# Reading the interface of a minibinder against RsmD

The starting design was a 91-residue minibinder that sat with its β-sheet and nearby loops against a strand and a long loop of bacterial 16S rRNA (guanine(966)-N(2))-methyltransferase RsmD.

Target sequence: MRITGGLLRGRSLYSSRSRHIRSTLDSVRESIFSMIGQDLSRLRIIDLFCGSGILGIEALSRGAQYAAFIDNNKDSLDLTAKNLKVCNLESKACLIRRDLSKGIPLNHPCLSPLFDLVFMDPPYQKGFITGMITQLSESRIMAPSGLLIAETSSREKECKGCGMTRIVNSKIYGDTWITIYEVDS

Starting binder: MEKKYKKILKEALKIAKEKYPDLDEENSQFQAVKKENGKVKVYFDDGDDDFYEVEVDESFVSEELQKELDKIEEGEAVPINVSIKDVLSEN

Predicted starting complex, target first:
Amino acid sequence: MRITGGLLRGRSLYSSRSRHIRSTLDSVRESIFSMIGQDLSRLRIIDLFCGSGILGIEALSRGAQYAAFIDNNKDSLDLTAKNLKVCNLESKACLIRRDLSKGIPLNHPCLSPLFDLVFMDPPYQKGFITGMITQLSESRIMAPSGLLIAETSSREKECKGCGMTRIVNSKIYGDTWITIYEVDS
Amino acid sequence: MEKKYKKILKEALKIAKEKYPDLDEENSQFQAVKKENGKVKVYFDDGDDDFYEVEVDESFVSEELQKELDKIEEGEAVPINVSIKDVLSEN
């Protein structure tokens, strides 16, 4: 997989053959950043269920100041750490091992507010999206007009009225649905 | 382990072992350094969804780490991603 924009555009990242570590297609990822912006200077990012770290690393390549990477799978975090190292991005990143079924660890020292973008790519059909959107939008961690980007299966329903958000964009790519929520509706 | 973190993390580990006798050295990772109210704090987790802190004397902050701390707002973190096992293996 390749970084599609920013200072690291064209850089190849390590991926996993494990079925438990999936990566968003390069074309889908490029489209996500088209919808949210190409220049992410000074923005702070959370990458939930980070897997290989490709979404957070893409944001850092596009100028983001800081990214927190959260996953419960040690192999995923090891892969993210490897990718951060080859990109020389370690000083802009914190890696958090957390079972997100227990909630987002909002008081974690690496999650000092405020955050502008949150990527959410949970295992399909596990029901994480509603809870995470509610937790993030009702907390003080999100910057005004912060964006929550959810990747779900195209069979899952959008979370209308979920927390204090509104849907500002959505797009389907085969079996994958990308929905963008803005906080502070 | 980067040279700029070696001194502070070795001291942080010493303090953490005294403060937390049941520290899981296999699964624990140092995660962040903060400077808050003039105090230097090192944060880590034990791989079990919790985080911990120890206070470390400023004398253990290298010049390079101090430059990183000077670039961030108070309460923000300099991220560290170093396992306790890696600190133990360093001479």

Every gain, loss and neutral result here is a computational estimate, and the structures too were computed rather than measured.

Binder Gln31 and Asn81 hydrogen-bonded to the target strand's backbone, both at Leu95 and the latter also at Ala93, with binder Pro79 nestled alongside. Binder Lys34, Tyr43 and Phe51 gathered around Pro109 in the target loop, while binder Asp49 formed a salt bridge with target Lys102.

Each candidate was made from, and compared with, the template, meaning the best design so far. All mutations were in the binder.

## The target strand and the Pro109 loop

The first candidate, p.Gln31Ala with p.Glu55Tyr, was expected to hurt. No reliable pose emerged. Alanine could not supply the hydrogen bonds that Gln31 had made from the binder's first strand to target Leu95 and His108. That seemed the likelier cause, since binder Glu55 had no consistent contact.

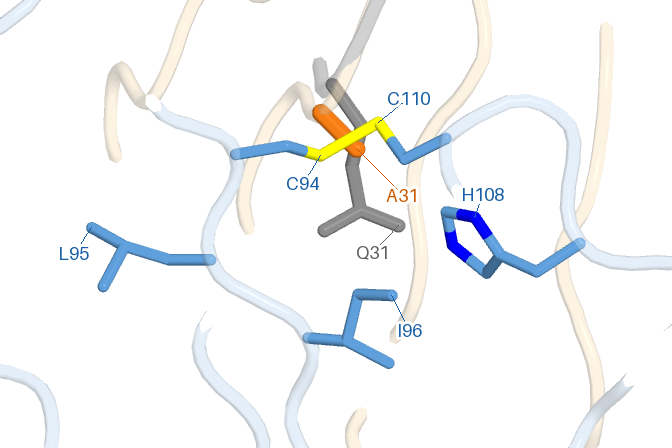
The p.Gln31Ala site near target Leu95 and His108, with the old side chain gray, the new one orange and target residues blue. Each close-up shows one of several predicted models, with close polar atoms joined by dashes; only those that persist from model to model count as bonds in the text.

Pairing p.Glu2Asp with p.Gln31Glu was expected to hurt badly, and the binder could not be placed with confidence. Binder position 2, previously near target Glu90, stayed negative. At position 31, glutamate lacked the amide NH₂ that can donate to a backbone carbonyl, a plausible reason for the decline.

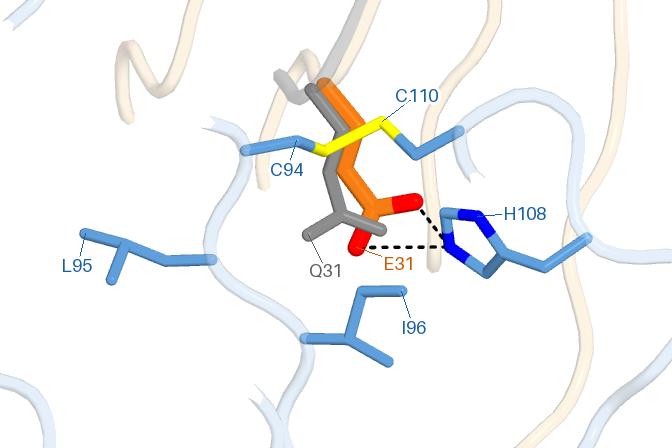
The p.Gln31Glu site beside target Leu95, Ile96 and His108.

For p.Lys34Ile with p.Ala77Asn, the expectation was that they would hurt considerably. Binder Lys34 had hydrogen-bonded to target Ser112 and the Pro109 backbone, which an isoleucine side chain cannot do, while binder Ala77 had only grazed that proline. Without a dependable pose, neither mutation could be singled out.

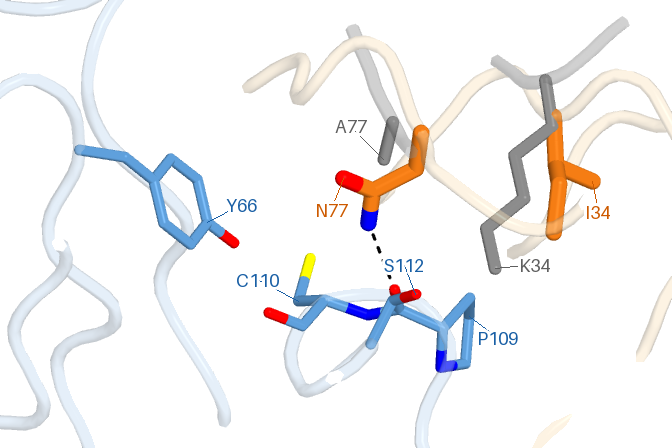
Mutations p.Ala77Asn and p.Lys34Ile with target Tyr66, Pro109, Cys110 and Ser112.

Together, p.Tyr43Ile and p.Pro79Asn were expected to hurt greatly. Binder Tyr43 had rested on target Pro109, and binder Pro79 on target Tyr66, Ser91, Ala93 and Cys94. The new pose was uncertain, but removing both rings probably sacrificed packing and loop rigidity.

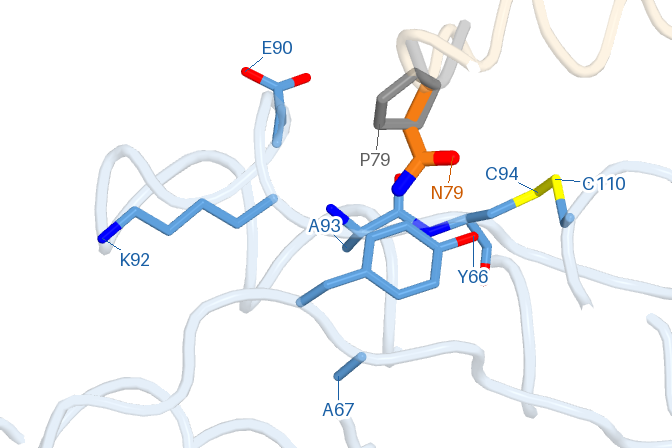
The p.Pro79Asn variant laid onto the earlier pose, near target Tyr66, Ala93 and Cys94.

Next came p.Ala32Glu with p.Gly75Pro, expected to hurt severely and yielding no trustworthy pose. Binder Ala32 had brushed target Cys110, and the backbone of binder Gly75 had bonded to target Ser112. A bulky charge may have fitted poorly on the strand, or proline may have distorted the loop.

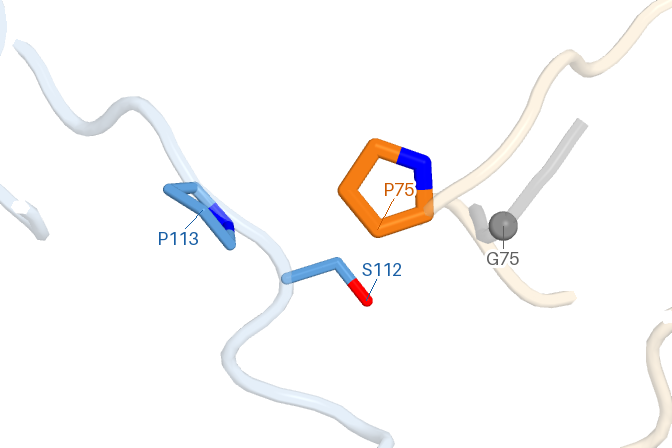
The p.Gly75Pro variant laid onto the earlier pose, beside target Ser112 and Pro113.

Combining p.Gln31Asn with p.Asp49Glu was expected to help greatly. Binder Asn31 kept the hydrogen bonds to target His108 and the Leu95 backbone, and now also packed against that histidine. Binder Glu49 gave up the salt bridge to target Lys102 and merely skimmed target Arg98.

Elsewhere, binder Asn27 engaged target Arg97 and binder Gln29 bonded to the target Leu95 backbone, while binder Lys34 lost its hydrogen bonds. The shorter amide may have drawn the sheet closer while preserving its chemistry, although neither mutation was tested alone. Both entered the template.

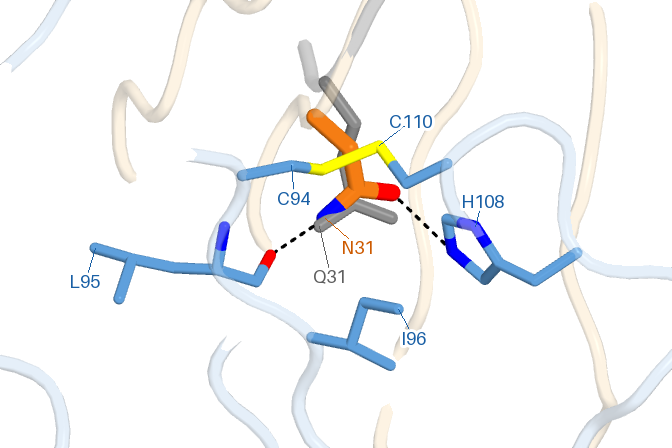
The p.Gln31Asn site with target Leu95, Ile96 and His108.

The pair p.Ala32Phe and p.Phe51Thr was expected to hurt substantially. Binder Phe51 had covered target Asn107, His108 and Pro109, a surface probably too broad for threonine. Crowding at binder position 32 was also possible, and the pose was too uncertain to decide.

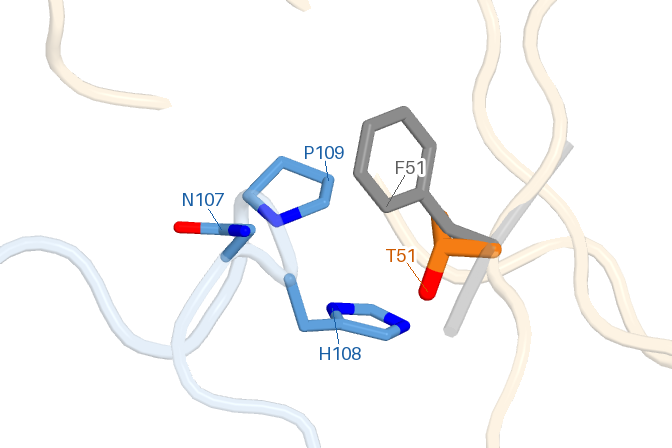
The p.Phe51Thr variant laid onto the earlier pose, against target Asn107, His108 and Pro109.

With p.Glu73Lys and p.Ala77Val, the change was expected to help. Binder Val77 packed against target Pro109 and Cys110, where alanine had hardly reached, although binder Lys34 stopped packing on that proline. Better nonpolar filling was a reasonable explanation, but the charge reversal at binder position 73 could have contributed despite making no lasting contact. Both mutations were carried forward.

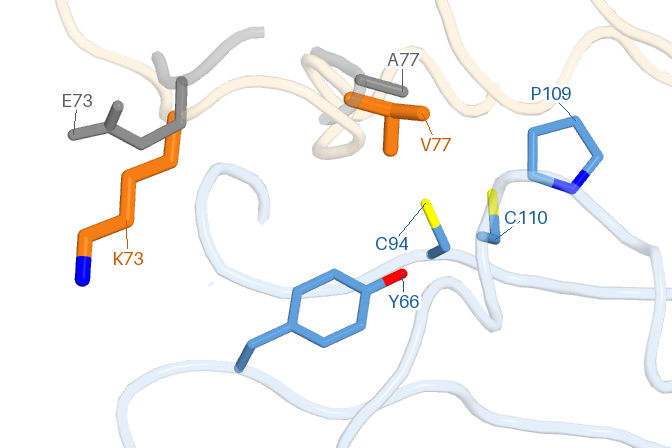
Mutations p.Ala77Val and p.Glu73Lys, shown with target Tyr66, Pro109 and Cys110.

## Around target Leu95, Arg97 and Arg98

Introducing p.Asp45Ala and p.Val77Ile was expected to hurt badly. In the template, Asp45 on the binder's second strand had packed against target Ile96 and Arg97 and bonded to target His108 and the Arg97 backbone. Alanine kept none of this, while binder Ile77 extended its packing to target Tyr66. The pose shifted, taking binder Asn27 off target Arg97 and bringing binder Glu49 onto target Arg98. Either the missing polar anchor or the added bulk could have moved it.

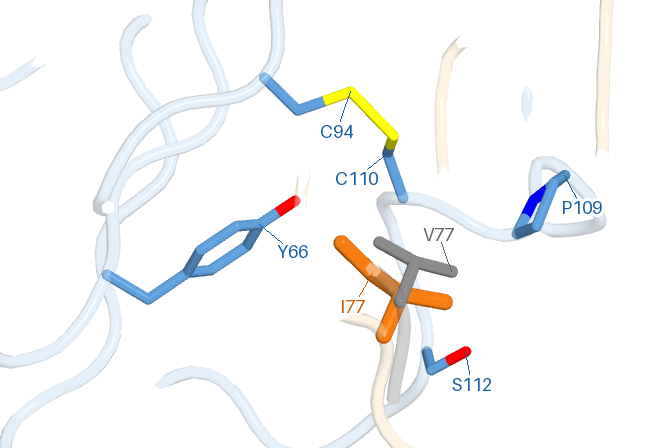
The p.Val77Ile site among target Tyr66, Pro109 and Cys110.

Mutations p.Gln29Trp and p.Asn81Gly were expected to hurt a great deal. Both original amides had bonded to the target strand's backbone. Tryptophan instead spread over target Lys74, Leu77, Leu95 and Arg97, glycine made only glancing contact, and binder Asn27 left target Arg97. The extra packing apparently did not repay the lost hydrogen bonds, and glycine may also have loosened the binder's fourth strand.

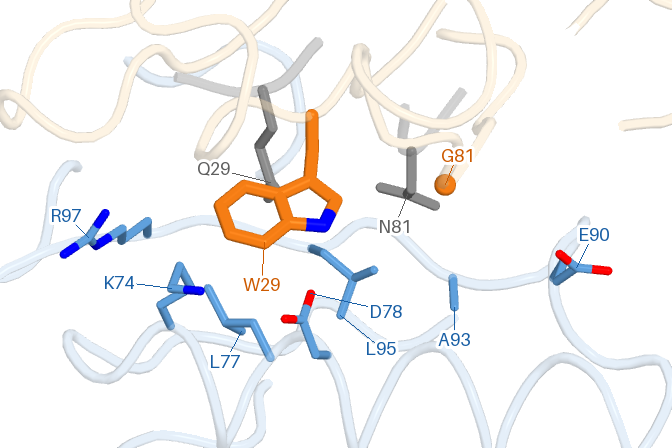
Mutations p.Gln29Trp and p.Asn81Gly with target Lys74, Leu77, Ala93, Leu95 and Arg97.

At the same positions, p.Gln29His with p.Asn81Gln was expected to hurt markedly. Binder His29 found no stable partner. Binder Gln81 bonded to the target backbone at Glu90 and Ala93 rather than Ala93 and Leu95, and binder Asn27 again disengaged. This suggested that an amide's reach mattered as well as its chemistry.

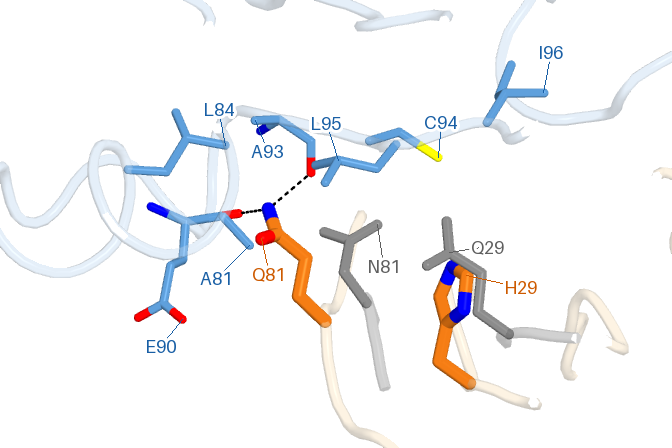
Mutations p.Asn81Gln and p.Gln29His near target Glu90, Ala93 and Leu95.

The combination of p.Ala32Ile and p.Gly47Lys was expected to hurt severely. Binder Ile32 reached target Pro109, but Lys47 lost the backbone-to-backbone bonds that glycine had made with target Arg97 and Asp99. Binder Asn27 also let go. Glycine adopts backbone angles that other residues disfavor, so this binder loop may have depended on it.

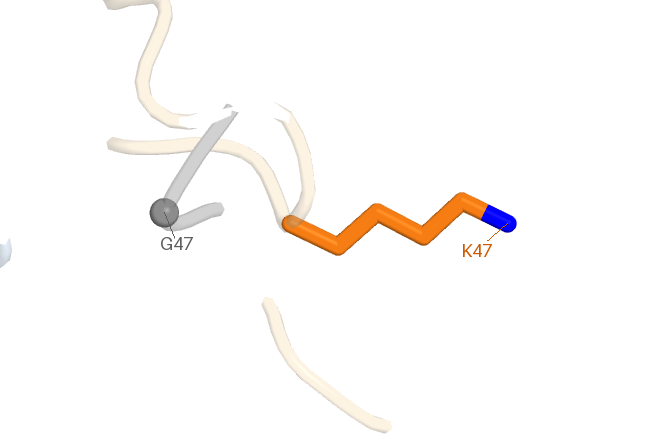
The p.Gly47Lys site, with the old binder laid onto the new pose and no target residue near enough to draw.

Making p.Asp45Asn alongside p.Phe51Ala was expected to hurt. Binder Asn45 retained only the bond to the target Arg97 backbone, and binder Ala51 packed only against target His108. Binder Asn27 and Gly47 lost backbone bonds to target Arg97. New bonding between binder Asp50 and target Asn107 seemingly could not make up for the thinner interface.

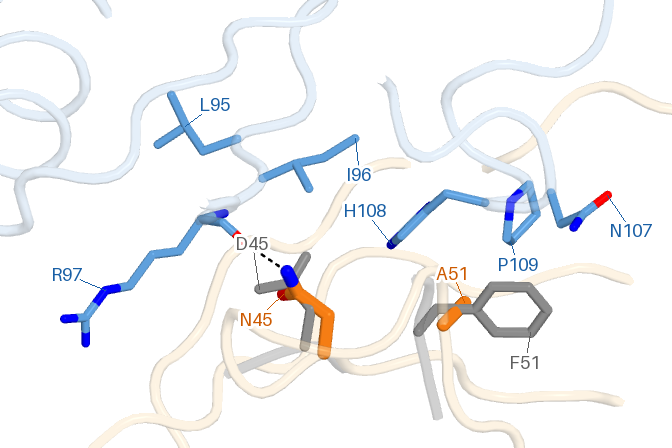
Mutations p.Asp45Asn and p.Phe51Ala with target Arg97, Asn107, His108 and Pro109.

When p.Ala32Leu accompanied p.Asp50Glu, the pair was expected to hurt heavily. Binder Leu32 lay against target Pro109 and Cys110. Binder position 50 exchanged its salt bridge to target Arg98 and its packing against target Pro105 for a backbone hydrogen bond to that arginine. Salt bridges formed elsewhere, but binder Asn27 came off target Arg97, hinting that one or both longer side chains had disturbed the fit.

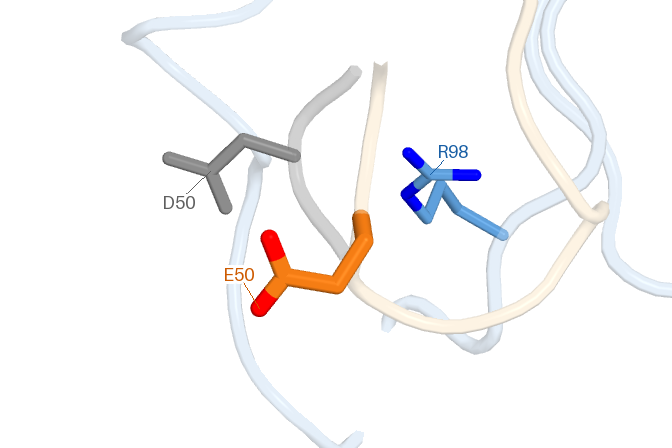
The p.Asp50Glu site near target Arg98, with the old binder laid onto the new pose.

Then came p.Gln29Leu with p.Asp45Ser, which was expected to help. Binder Leu29 traded a backbone hydrogen bond for packing against target Leu95, a natural match between nonpolar side chains. Binder Ser45 still packed against target Arg97 and bonded to its backbone, suggesting that a small hydroxyl sufficed. Binder Glu49 and Asp50 gained bonds to target Arg98 and Asn107 respectively, while binder Gly75 released target Ser112. This candidate became the template.

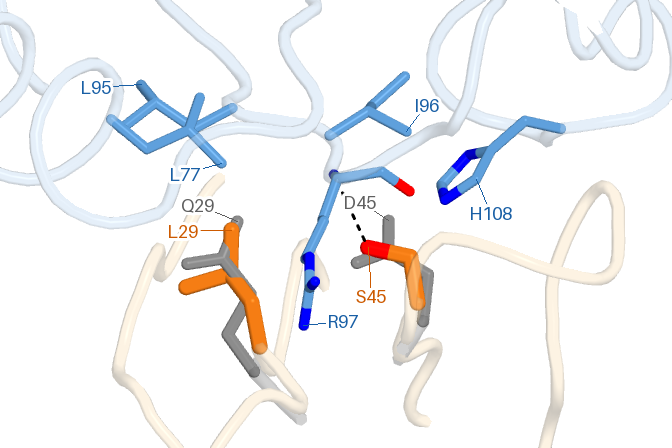
Mutations p.Asp45Ser and p.Gln29Leu beside target Leu95, Ile96 and Arg97.

## Around target His108 and Lys102

Taken together, p.Phe51Tyr and p.Ile84Met were expected to make little difference. Tyrosine covered target Asn107, His108 and Pro109 as phenylalanine had, so the shared ring appeared to be what counted. Binder position 84, in a helix, had no persistent contact either way. The template was unchanged.

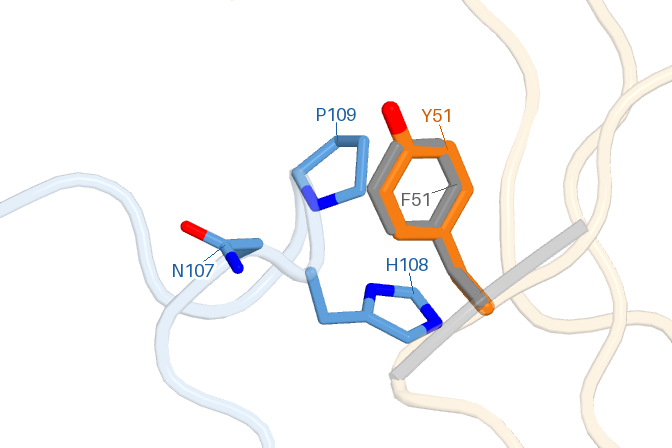
The p.Phe51Tyr site against target Asn107, His108 and Pro109.

An essentially neutral result was expected from p.Asp48Glu with p.Phe51Tyr. Binder Glu48 preserved the backbone bond to target Arg98 and the salt bridge to target Lys102, perhaps because a flexible lysine can accommodate either acid. The ring kept its contacts, and neither mutation was adopted.

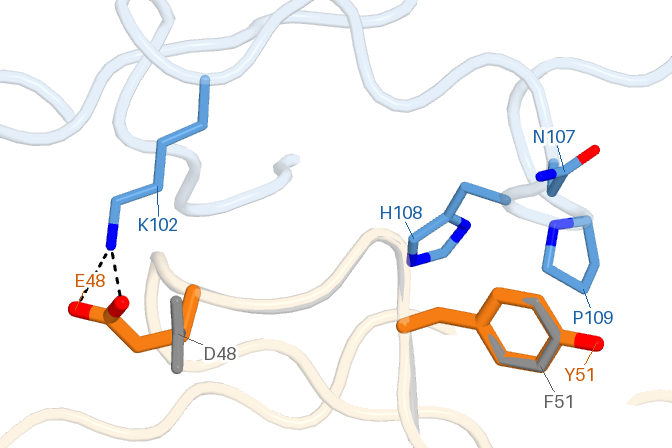
Mutations p.Phe51Tyr and p.Asp48Glu with target Lys102, Asn107, His108 and Pro109.

Adding p.Asn31Pro and p.Ser45Gly was expected to hurt greatly, and no convincing pose remained. The mutations removed side chains that had bonded to target Leu95, His108 and Arg97. Proline and glycine also suit β-strands poorly, so the binder's sheet itself may have suffered.

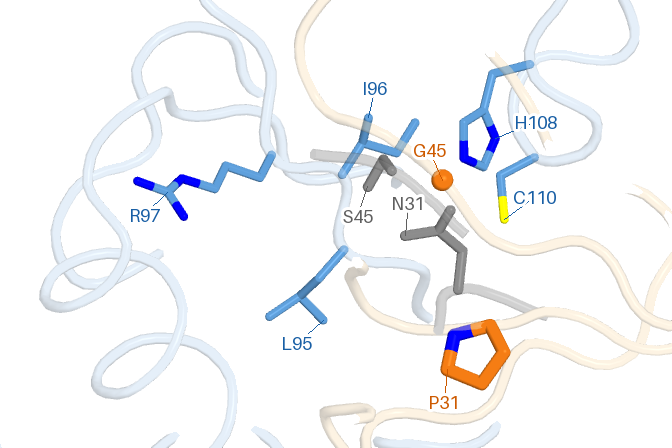
Mutations p.Asn31Pro and p.Ser45Gly near target Leu95, Arg97 and His108.

## The whole interface

The best design carried p.Gln29Leu, p.Gln31Asn, p.Asp45Ser, p.Asp49Glu, p.Glu73Lys and p.Ala77Val, which together were expected to help greatly relative to the start.

Final binder: MEKKYKKILKEALKIAKEKYPDLDEENSLFNAVKKENGKVKVYFSDGDEDFYEVEVDESFVSEELQKELDKIKEGEVVPINVSIKDVLSEN

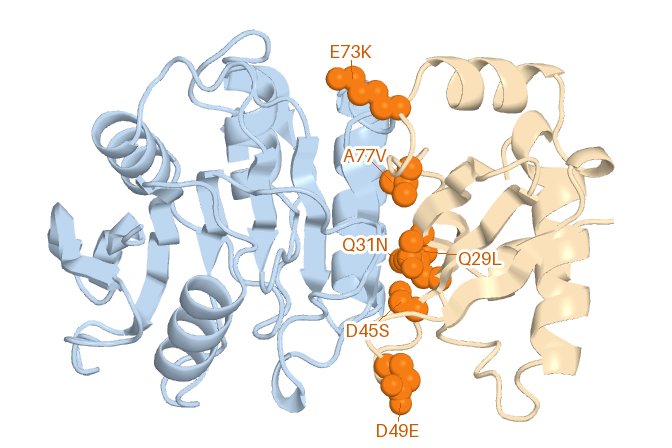
The final complex, with the target pale blue, the binder pale orange and side chains that differ from the start as orange spheres.

Because mutations came in pairs, the preferences at individual positions remained inferences. Along the target strand from Ala93 to Arg97, the predictions favored short polar binder side chains that could bond to backbone: asparagine at 31 and 81, and serine at 45. Binder Asn27 on target Arg97 accompanied the better designs.

For packing, they favored binder Leu29 on target Leu95, binder Pro79 on target Ala93 and Cys94, and binder Tyr43, Val77 and either phenylalanine or tyrosine at 51 around target Pro109. In the binder loop facing target Arg98 and Lys102, they favored glycine at 47, either acid at 48 and aspartate at 50.

The binder changes to avoid, by the same predictions, were enlarging Ala32, replacing Gly47, shrinking the ring at 51, altering the reach of Asn81, and removing the amide at 31 or the polar group at 45.